Editing a minibinder against molybdopterin synthase

Target, the molybdopterin synthase catalytic subunit from Ectothiorhodospira: MTVVLHSDPLEPFSLVSEHERGLAPGSFGACALFVGTMRDFNDGEIVTGMTLEHYPGMTERELALIEDDARTRWPIQDSLIGHRVGRIEPGQPIVVVAAWSAHRQAAFEACQFLMEALKERAPLWKQEALEDGGRRWVSPSPNPSHQGGEGL

Starting binder, 90 residues: MRTITVTLRPPSRPDVEVVLEIRYDPDDPDDPARATLDGPGDDLTEAELRSLGEQLFDALRAVAGVLNLRLRPPRPSGRRLDLRVQFLRR

The two are predicted to dock like this:
């Protein structure tokens, strides 16, 4: 299990390769990964930049808990969460999530869980810079029991 | 409505006291609890802020485990922490 927060540009495929070299040869048969990148648009507006803020210490603990949750649900050999923080430009990677397992189904399901749980639970807050020079915080759902009723 | 209060002292700054207050309604499981943090923020180093964040996570998980609360992080507002928590039955 590895959680890495980066204030510098993220190199998703290098992170995955380096982590995989540390795993026992032949210990896994599948790796599923997801890479999220910054788009230059959101909700019909041009987004010129983004700042991801987080609560230091709390963020790493929550991400580690998310990885523990995945390990209790799927027979994965290992997982990786690499996440950018700070200022991000359009086209730059934001996040990489990887799961290694003996078989592809567990790898895919664990990877999907890690990304969805990260999006829901991690103490990361996004402020977008807009083309007109304005800035906005991306708001959470008004009612968390509705599980993302508004797609802000 | 119930209130849980947790007082934290960062190990590296025992002169600093941070008060975490969690307010929740045990009779309304759909109303998420709110947590607020009251204490100094501007005079802590990055290492001290990280240590405080780890202690806050541990305190919130301890409270959530007892009350089966599900944590939801707020957006940041400077030094304040506005958390949304959800009850879970044991």
């Amino acid at each position: 299990m590895t959680v890495v927060l980066h204030s510098d540009p993220l190199e998703p495929f290098s992170l995955v390769s380096e982590h995989e070299r540390g795993l026992a040869p032949g210990s896994f048969g599948a790796c599923a990964l997801f890479v999220g990148t910054m788009r230059d648009f959101n909700d019909g507006e041009i987004v010129t930049g983004m700042t991801l803020e987080h609560y230091p210490g709390m963020t790493e603990r929550e991400l580690a808990l998310i990885e523990d949750d995945a390990r209790t649900r799927w027979p994965i050999q290992d997982s990786l969460i690499g996440h950018r923080v700070g200022r991000i430009e359009p086209g730059q990677p934001i996040v990489v999530v990887a799961a290694w397992s003996a078989h592809r189904q567990a790898a895919f399901e664990a990877c999907q869980f890690l990304m969805e749980a990260l999006k829901e639970r991690a103490p990361l807050w996004k402020q977008e810079a807009l083309e007109d020079g304005g800035r906005r915080w991306v708001s959470p759902s008004p009612n968390p029991s509705h599980q993302g009723g508004e797609g802000l | 409505m119930r209130t849980i209060t947790v007082t934290l002292r960062p190990p590296s700054r025992p002169d600093v006291e941070v008060v975490l207050e969690i307010r929740y309604d045990p009779d309304d499981p759909d109303d998420p609890a709110r947590a607020t943090l009251d204490g100094p923020g501007d005079d802590l180093t990055e290492a001290e802020l990280r240590s405080l964040g780890e202690q806050l996570f541990d305190a919130l998980r301890a409270v959530a485990g007892v009350l089966n609360l599900r944590l939801r992080p707020p957006r940041p507002s400077g030094r304040r922490l506005d958390l949304r928590v959800q009850f879970l039955r044991r």

The site centred on the target's helical residues Met58, Arg61, Glu62 and Leu65, flanked by its Tyr55 loop, Arg121, Pro123 and Trp125. The binder met it with its first helix and a strand running into a loop. All structures and outcomes here were computed, and real binding may differ.

The first design, D31A + L71Y, changed a loop aspartate and a strand leucine, neither in steady contact with the target. The result was a large predicted loss. The model could not place the binder reliably, and the starting contacts did not explain why.

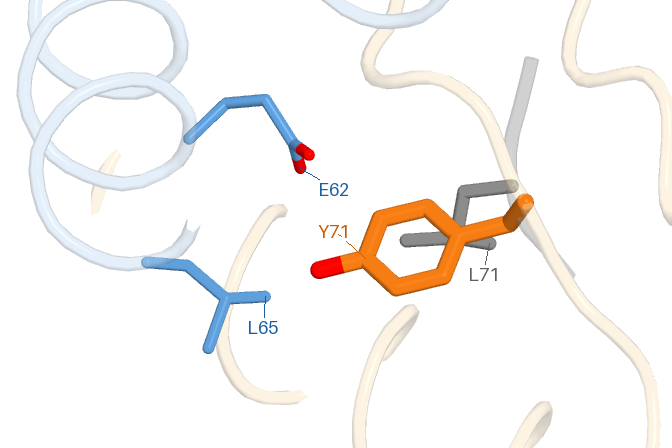
L71Y overlaid on the earlier pose near target Glu62 and Leu65, with the old side chain gray, the new one orange and target residues blue. Here and below, any dashes link polar atoms that lie close in one sampled model; the description keeps to bonds found in a majority of the models.

E54D + R72K shortened a helix glutamate lying against target Gly57 and Arg61 and replaced a strand arginine that grazed target Glu120. Binding became far less likely, by the model. No dependable pose emerged; aspartate may have lacked the necessary reach.

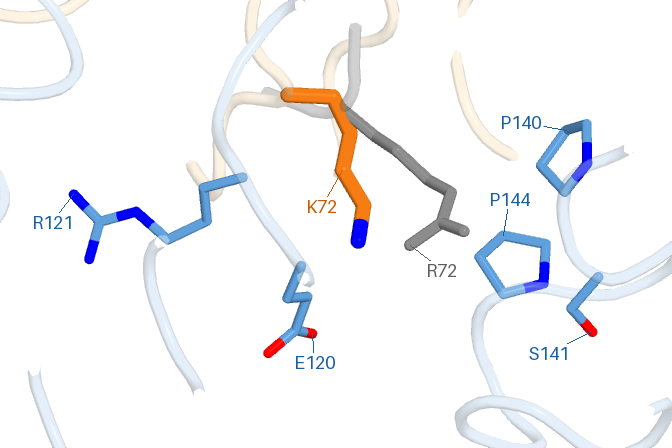
R72K overlaid on the earlier pose near target Glu120, Pro140 and Ser141.

G53S + F57H altered the helix, where Gly53 skimmed target residues 55 to 58 and Phe57 nestled among target Met58, Arg61, Glu62 and Leu65. The modelled interface deteriorated sharply, leaving no clear pose. Crowding at 53 or polarity at 57 could have been responsible.

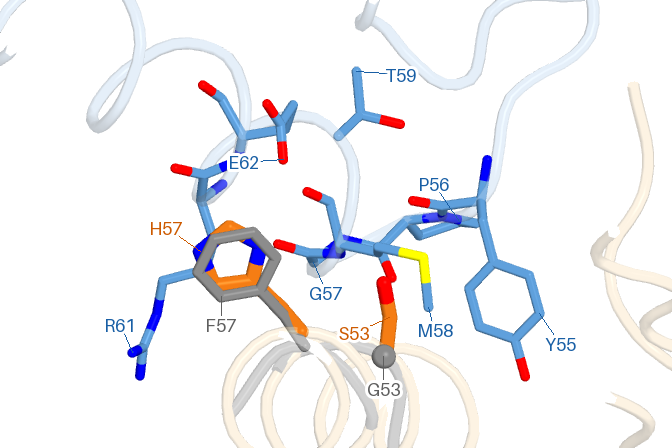
G53S + F57H overlaid on the earlier pose near target Gly57, Met58 and Glu62.

P74I + P76T replaced two loop prolines at target Trp125, the first hydrogen bonded through its backbone, the second resting against it. Predicted binding hardly changed, and the start remained the current lead. Both contacts faded, but binder Leu83 reached target Met58 and Trp125, perhaps compensating.

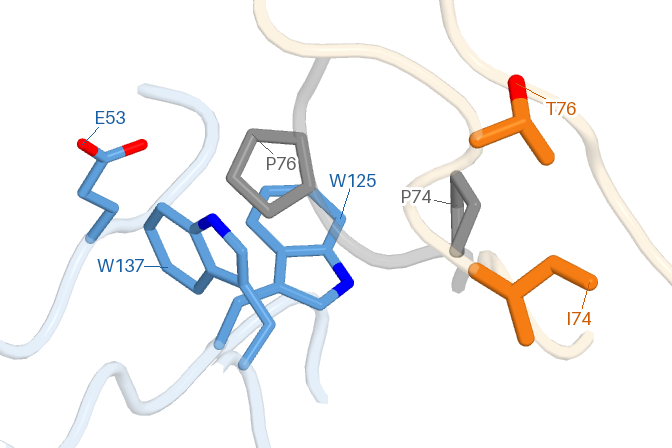
P74I + P76T beside target Glu53, Trp125 and Trp137.

L71Y + P74V changed the unengaged strand leucine and the proline bonded to target Trp125. This design was predicted to bind much more tightly and became the current lead. Tyr71 hydrogen bonded to target Glu62, Val74 only brushed Trp125, and binder Leu60 and Leu83 met target Met58. A hydroxyl suits a carboxylate, but L71Y had also appeared in the first losing design, so any benefit seemed to depend on its partner edit.

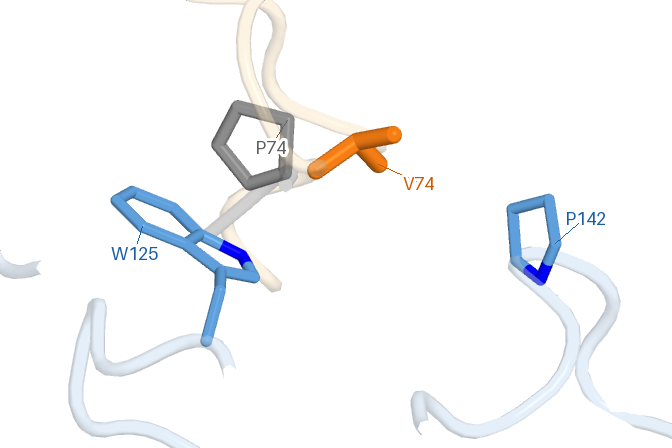
P74V beside target Trp125 and Pro142.

E54N + F57Q put amides at two helix positions that both touched target Arg61. The pair was predicted to diminish binding greatly. The binder had no settled placement, plausibly because glutamine could not replace the ring's broad hydrophobic face.

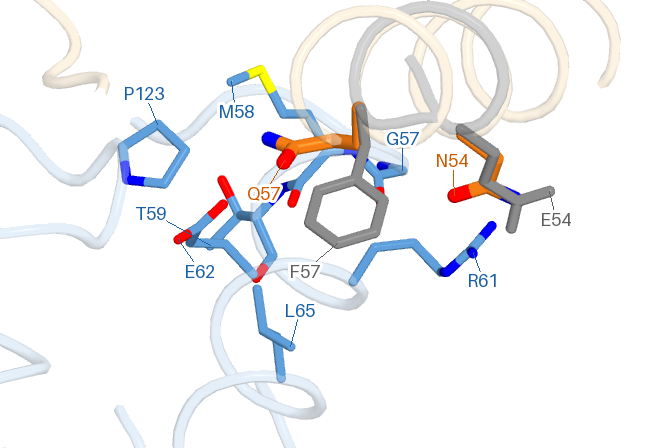
E54N + F57Q overlaid on the earlier pose near target Met58, Arg61 and Leu65.

G53T + F57W enlarged the glycine beside the target's loop and the phenylalanine on its helix. A large predicted loss followed. Thr53 touched target Tyr55 and Met58, and Trp57 hydrogen bonded to Glu62, but the pose shifted and binder Leu56 and Leu60 left Met58. The added bulk probably displaced the helix.

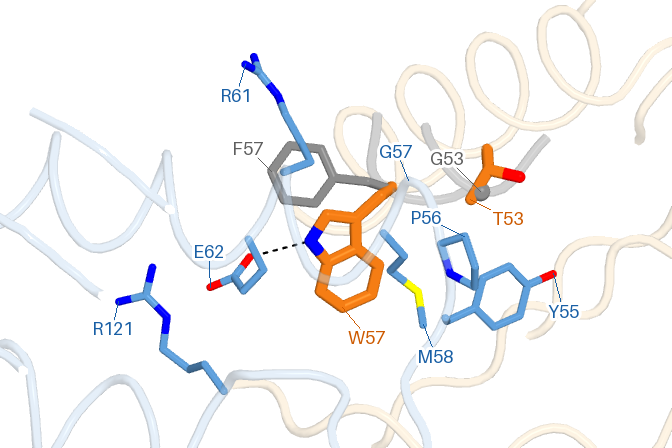
G53T + F57W beside target Tyr55, Met58 and Glu62.

R61Q + L83P replaced the binder's own Arg61, which lay on target Leu65, and a strand leucine touching target Tyr55, Met58 and Trp125. The modelled interface deteriorated badly. Gln61 made only glancing contact and Pro83 lost Met58, suggesting that both were too short; proline may also have strained the strand.

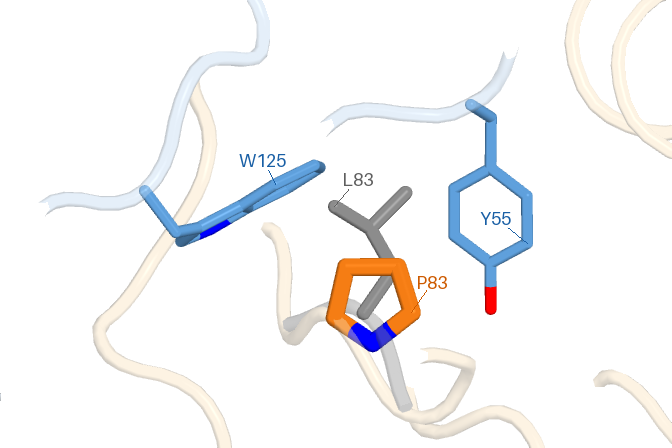
L83P near target Tyr55 and Trp125, with the old binder overlaid on the new pose.

F57Q + L83K changed two residues flanking target Met58. By the model, this design was far less likely to bind. It yielded no trustworthy pose, probably because an amide and a charge suited that hydrophobic patch poorly.

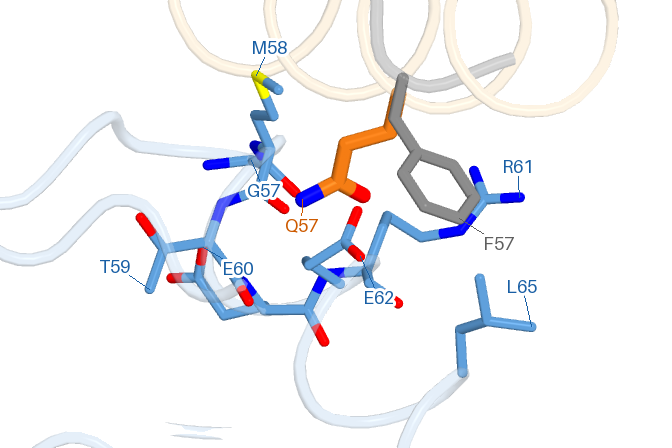
F57Q overlaid on the earlier pose near target Met58, Arg61 and Leu65.

R50K + R61M exchanged two helix arginines, the first touching target Pro56 and salt bridged to Glu60, the second lying on target Leu65. The prediction was about level, so neither edit was kept. Lys50 and Met61 preserved those contacts, suggesting that positive charge sufficed at 50 and a long side chain at 61.

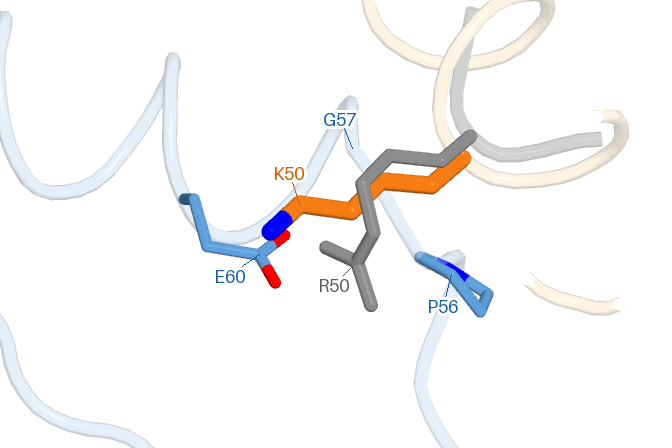
R50K beside target Pro56, Gly57 and Glu60.

P40V + S77P changed two loop residues with no lasting target contact. A large predicted gain made this the current lead. Val40 grazed target Tyr55 and Pro77 remained unengaged, while binder Leu81 gained a backbone hydrogen bond to Tyr55 and Tyr71 settled against target Glu62. Removing one proline and adding another may have reshaped the loops favorably, though neither edit was tested alone.

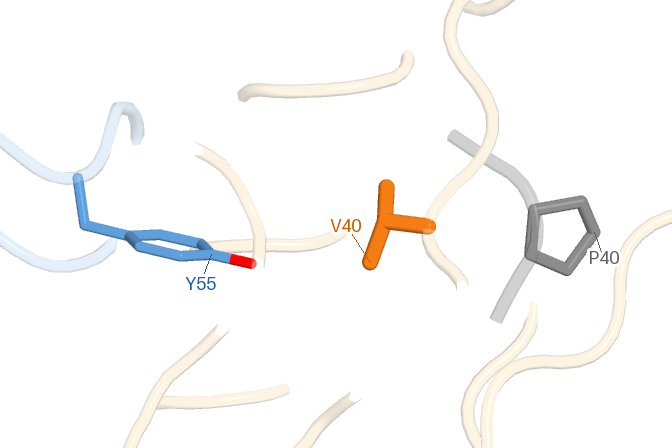
P40V near target Tyr55, with the old binder overlaid on the new pose.

L49P + Y71A replaced a helix leucine on target Pro56 and the tyrosine bonded to target Glu62. The design was predicted to bind much more weakly. Pro49 scarcely reached Pro56, Ala71 lost contact, and binder Phe57 left target Leu65. Either helix distortion or the missing tyrosine could have loosened the fit.

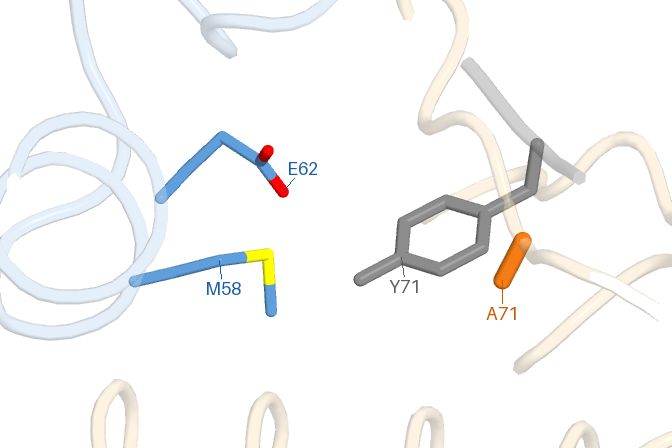
Y71A beside target Met58 and Glu62.

R61I + L83M revisited the arginine on target Leu65 and the leucine spanning target Tyr55, Met58 and Trp125. The outcome was a predicted loss. Ile61 only brushed Leu65 and Met83 lost Met58, so shape apparently mattered as well as hydrophobicity.

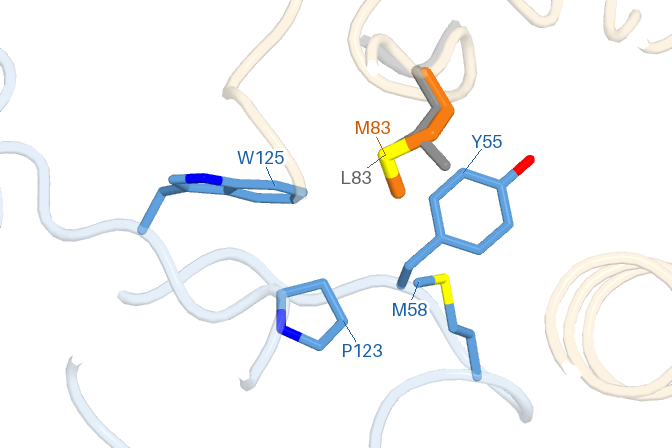
L83M beside target Tyr55, Met58 and Trp125.

F57W + R80M changed the central phenylalanine and a loop arginine lying against target Glu53. The modelled interface deteriorated greatly. Trp57 kept its neighbours and hydrogen bonded to target Glu62, while Met80 added target Tyr55 and Trp125. Binder Tyr71 lost its packing against Glu62, but the contacts otherwise explained little.

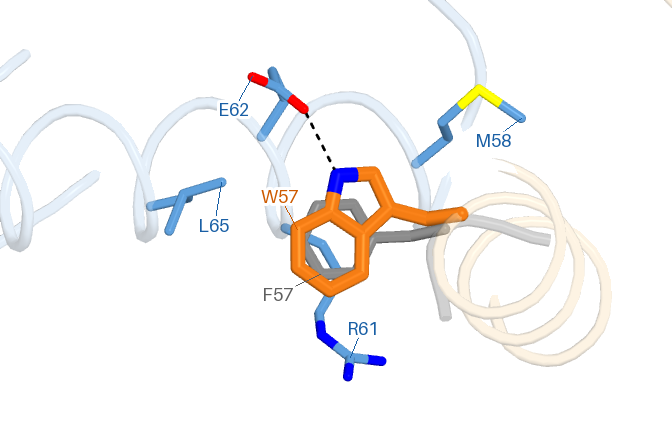
F57W beside target Met58, Arg61, Glu62 and Leu65.

F57L + P76V replaced the same ring and a loop proline resting on target Trp125. The edits were predicted to diminish binding sharply. Leu57 fell short of target Leu65, Val76 lost Trp125, and binder Arg61 approached target Arg121. Thinner packing and charge repulsion were both plausible causes.

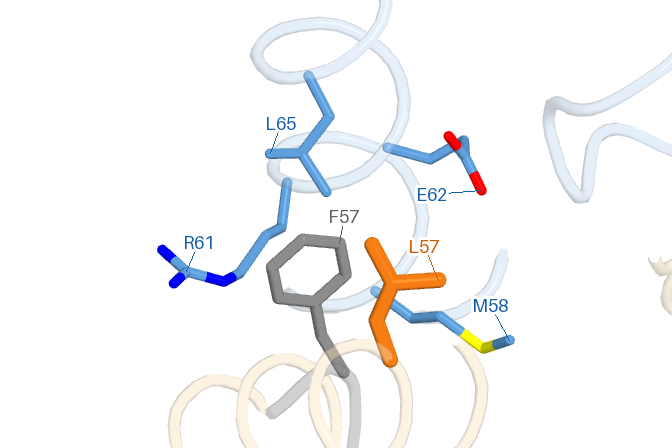
F57L beside target Met58, Arg61, Glu62 and Leu65.

L69T + P73L altered an unengaged loop leucine and a strand proline seated on target Arg121 and Pro123. Binding was much less likely, by the model. Leu73 traded Arg121 for target Met58, and binder Leu83 left target Trp125, suggesting that the larger residue disturbed the strands' fit.

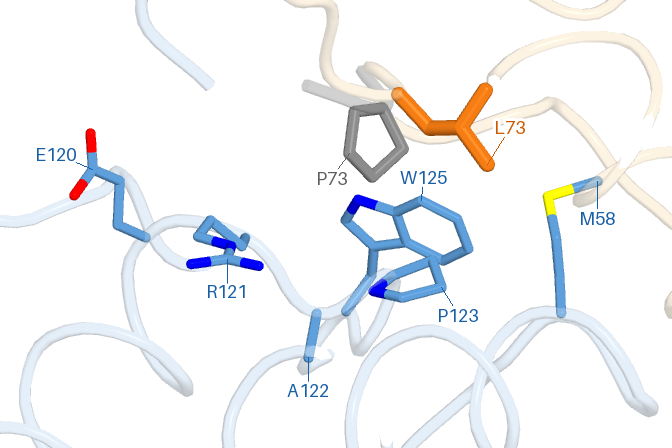
P73L beside target Met58, Arg121 and Pro123.

L56T + R72A changed a helix leucine covering target Tyr55 and Met58 and the arginine grazing target Glu120. The predicted loss was large. Ala72 still grazed Glu120, whereas Thr56 kept only faint contact, making lost hydrophobic cover the likelier cause.

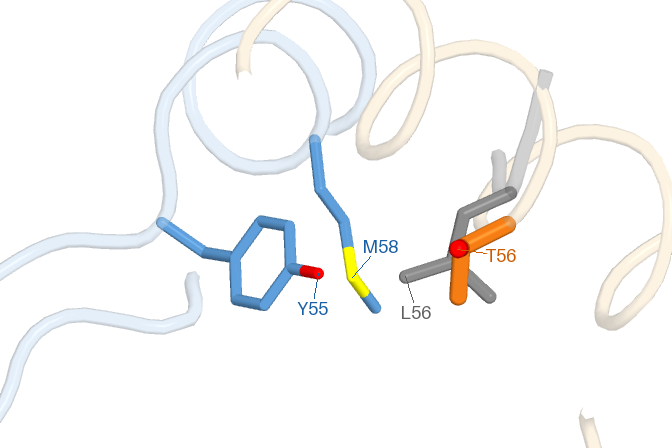
L56T beside target Tyr55 and Met58.

F57Y + Y71W enlarged both aromatic residues touching target Glu62. This design was predicted to bind far more weakly. Tyr57 gained a hydrogen bond to Glu62 but lost target Leu65, and Trp71 hardly reached Glu62. The new bond apparently could not replace the earlier arrangement.

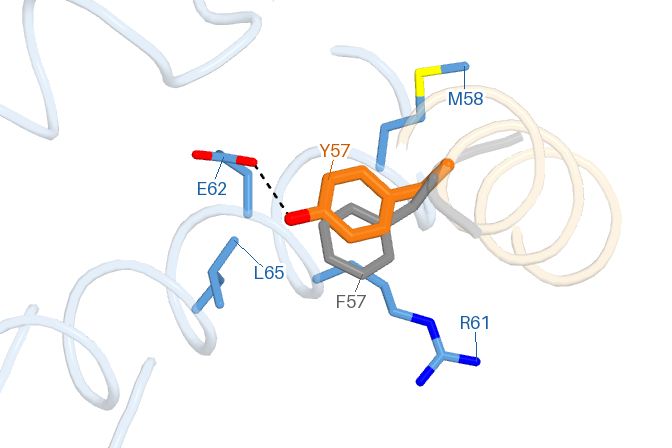
F57Y beside target Met58, Arg61, Glu62 and Leu65.

The best design overall carried P40V + L71Y + P74V + S77P. Its interface was modelled with confidence, and it was predicted to bind far more tightly than the start.

Final sequence: MRTITVTLRPPSRPDVEVVLEIRYDPDDPDDPARATLDGVGDDLTEAELRSLGEQLFDALRAVAGVLNLRYRPVRPPGRRLDLRVQFLRR

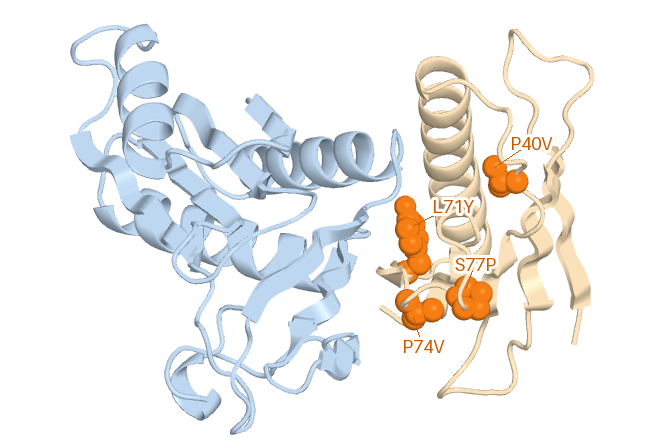
The final complex, with the target pale blue, the binder pale orange and side chains that differ from the start as orange spheres.

The predictions favored hydrophobic cover for target Met58, supplied by binder Leu56, Phe57, Leu60 and Leu83, with a small residue at 53. Around this core, they favored binder Tyr71 hydrogen bonding to target Glu62 and a long side chain at binder 61 against target Leu65. Binder Arg50, Asp58 and Arg70 formed salt bridges with target Glu60, Arg61 and Glu120, respectively. Compact prolines suited binder positions 73 and 76, and in the final model binder Val74 and Leu81 made backbone hydrogen bonds to target Trp125 and Tyr55.

Because edits came in pairs, single-position lessons remained inferences. Still, the predictions argued against replacing Phe57, even with another aromatic, and against polar residues around target Met58, bulk at binder 53, or new prolines in the contacting helix or at strand position 83.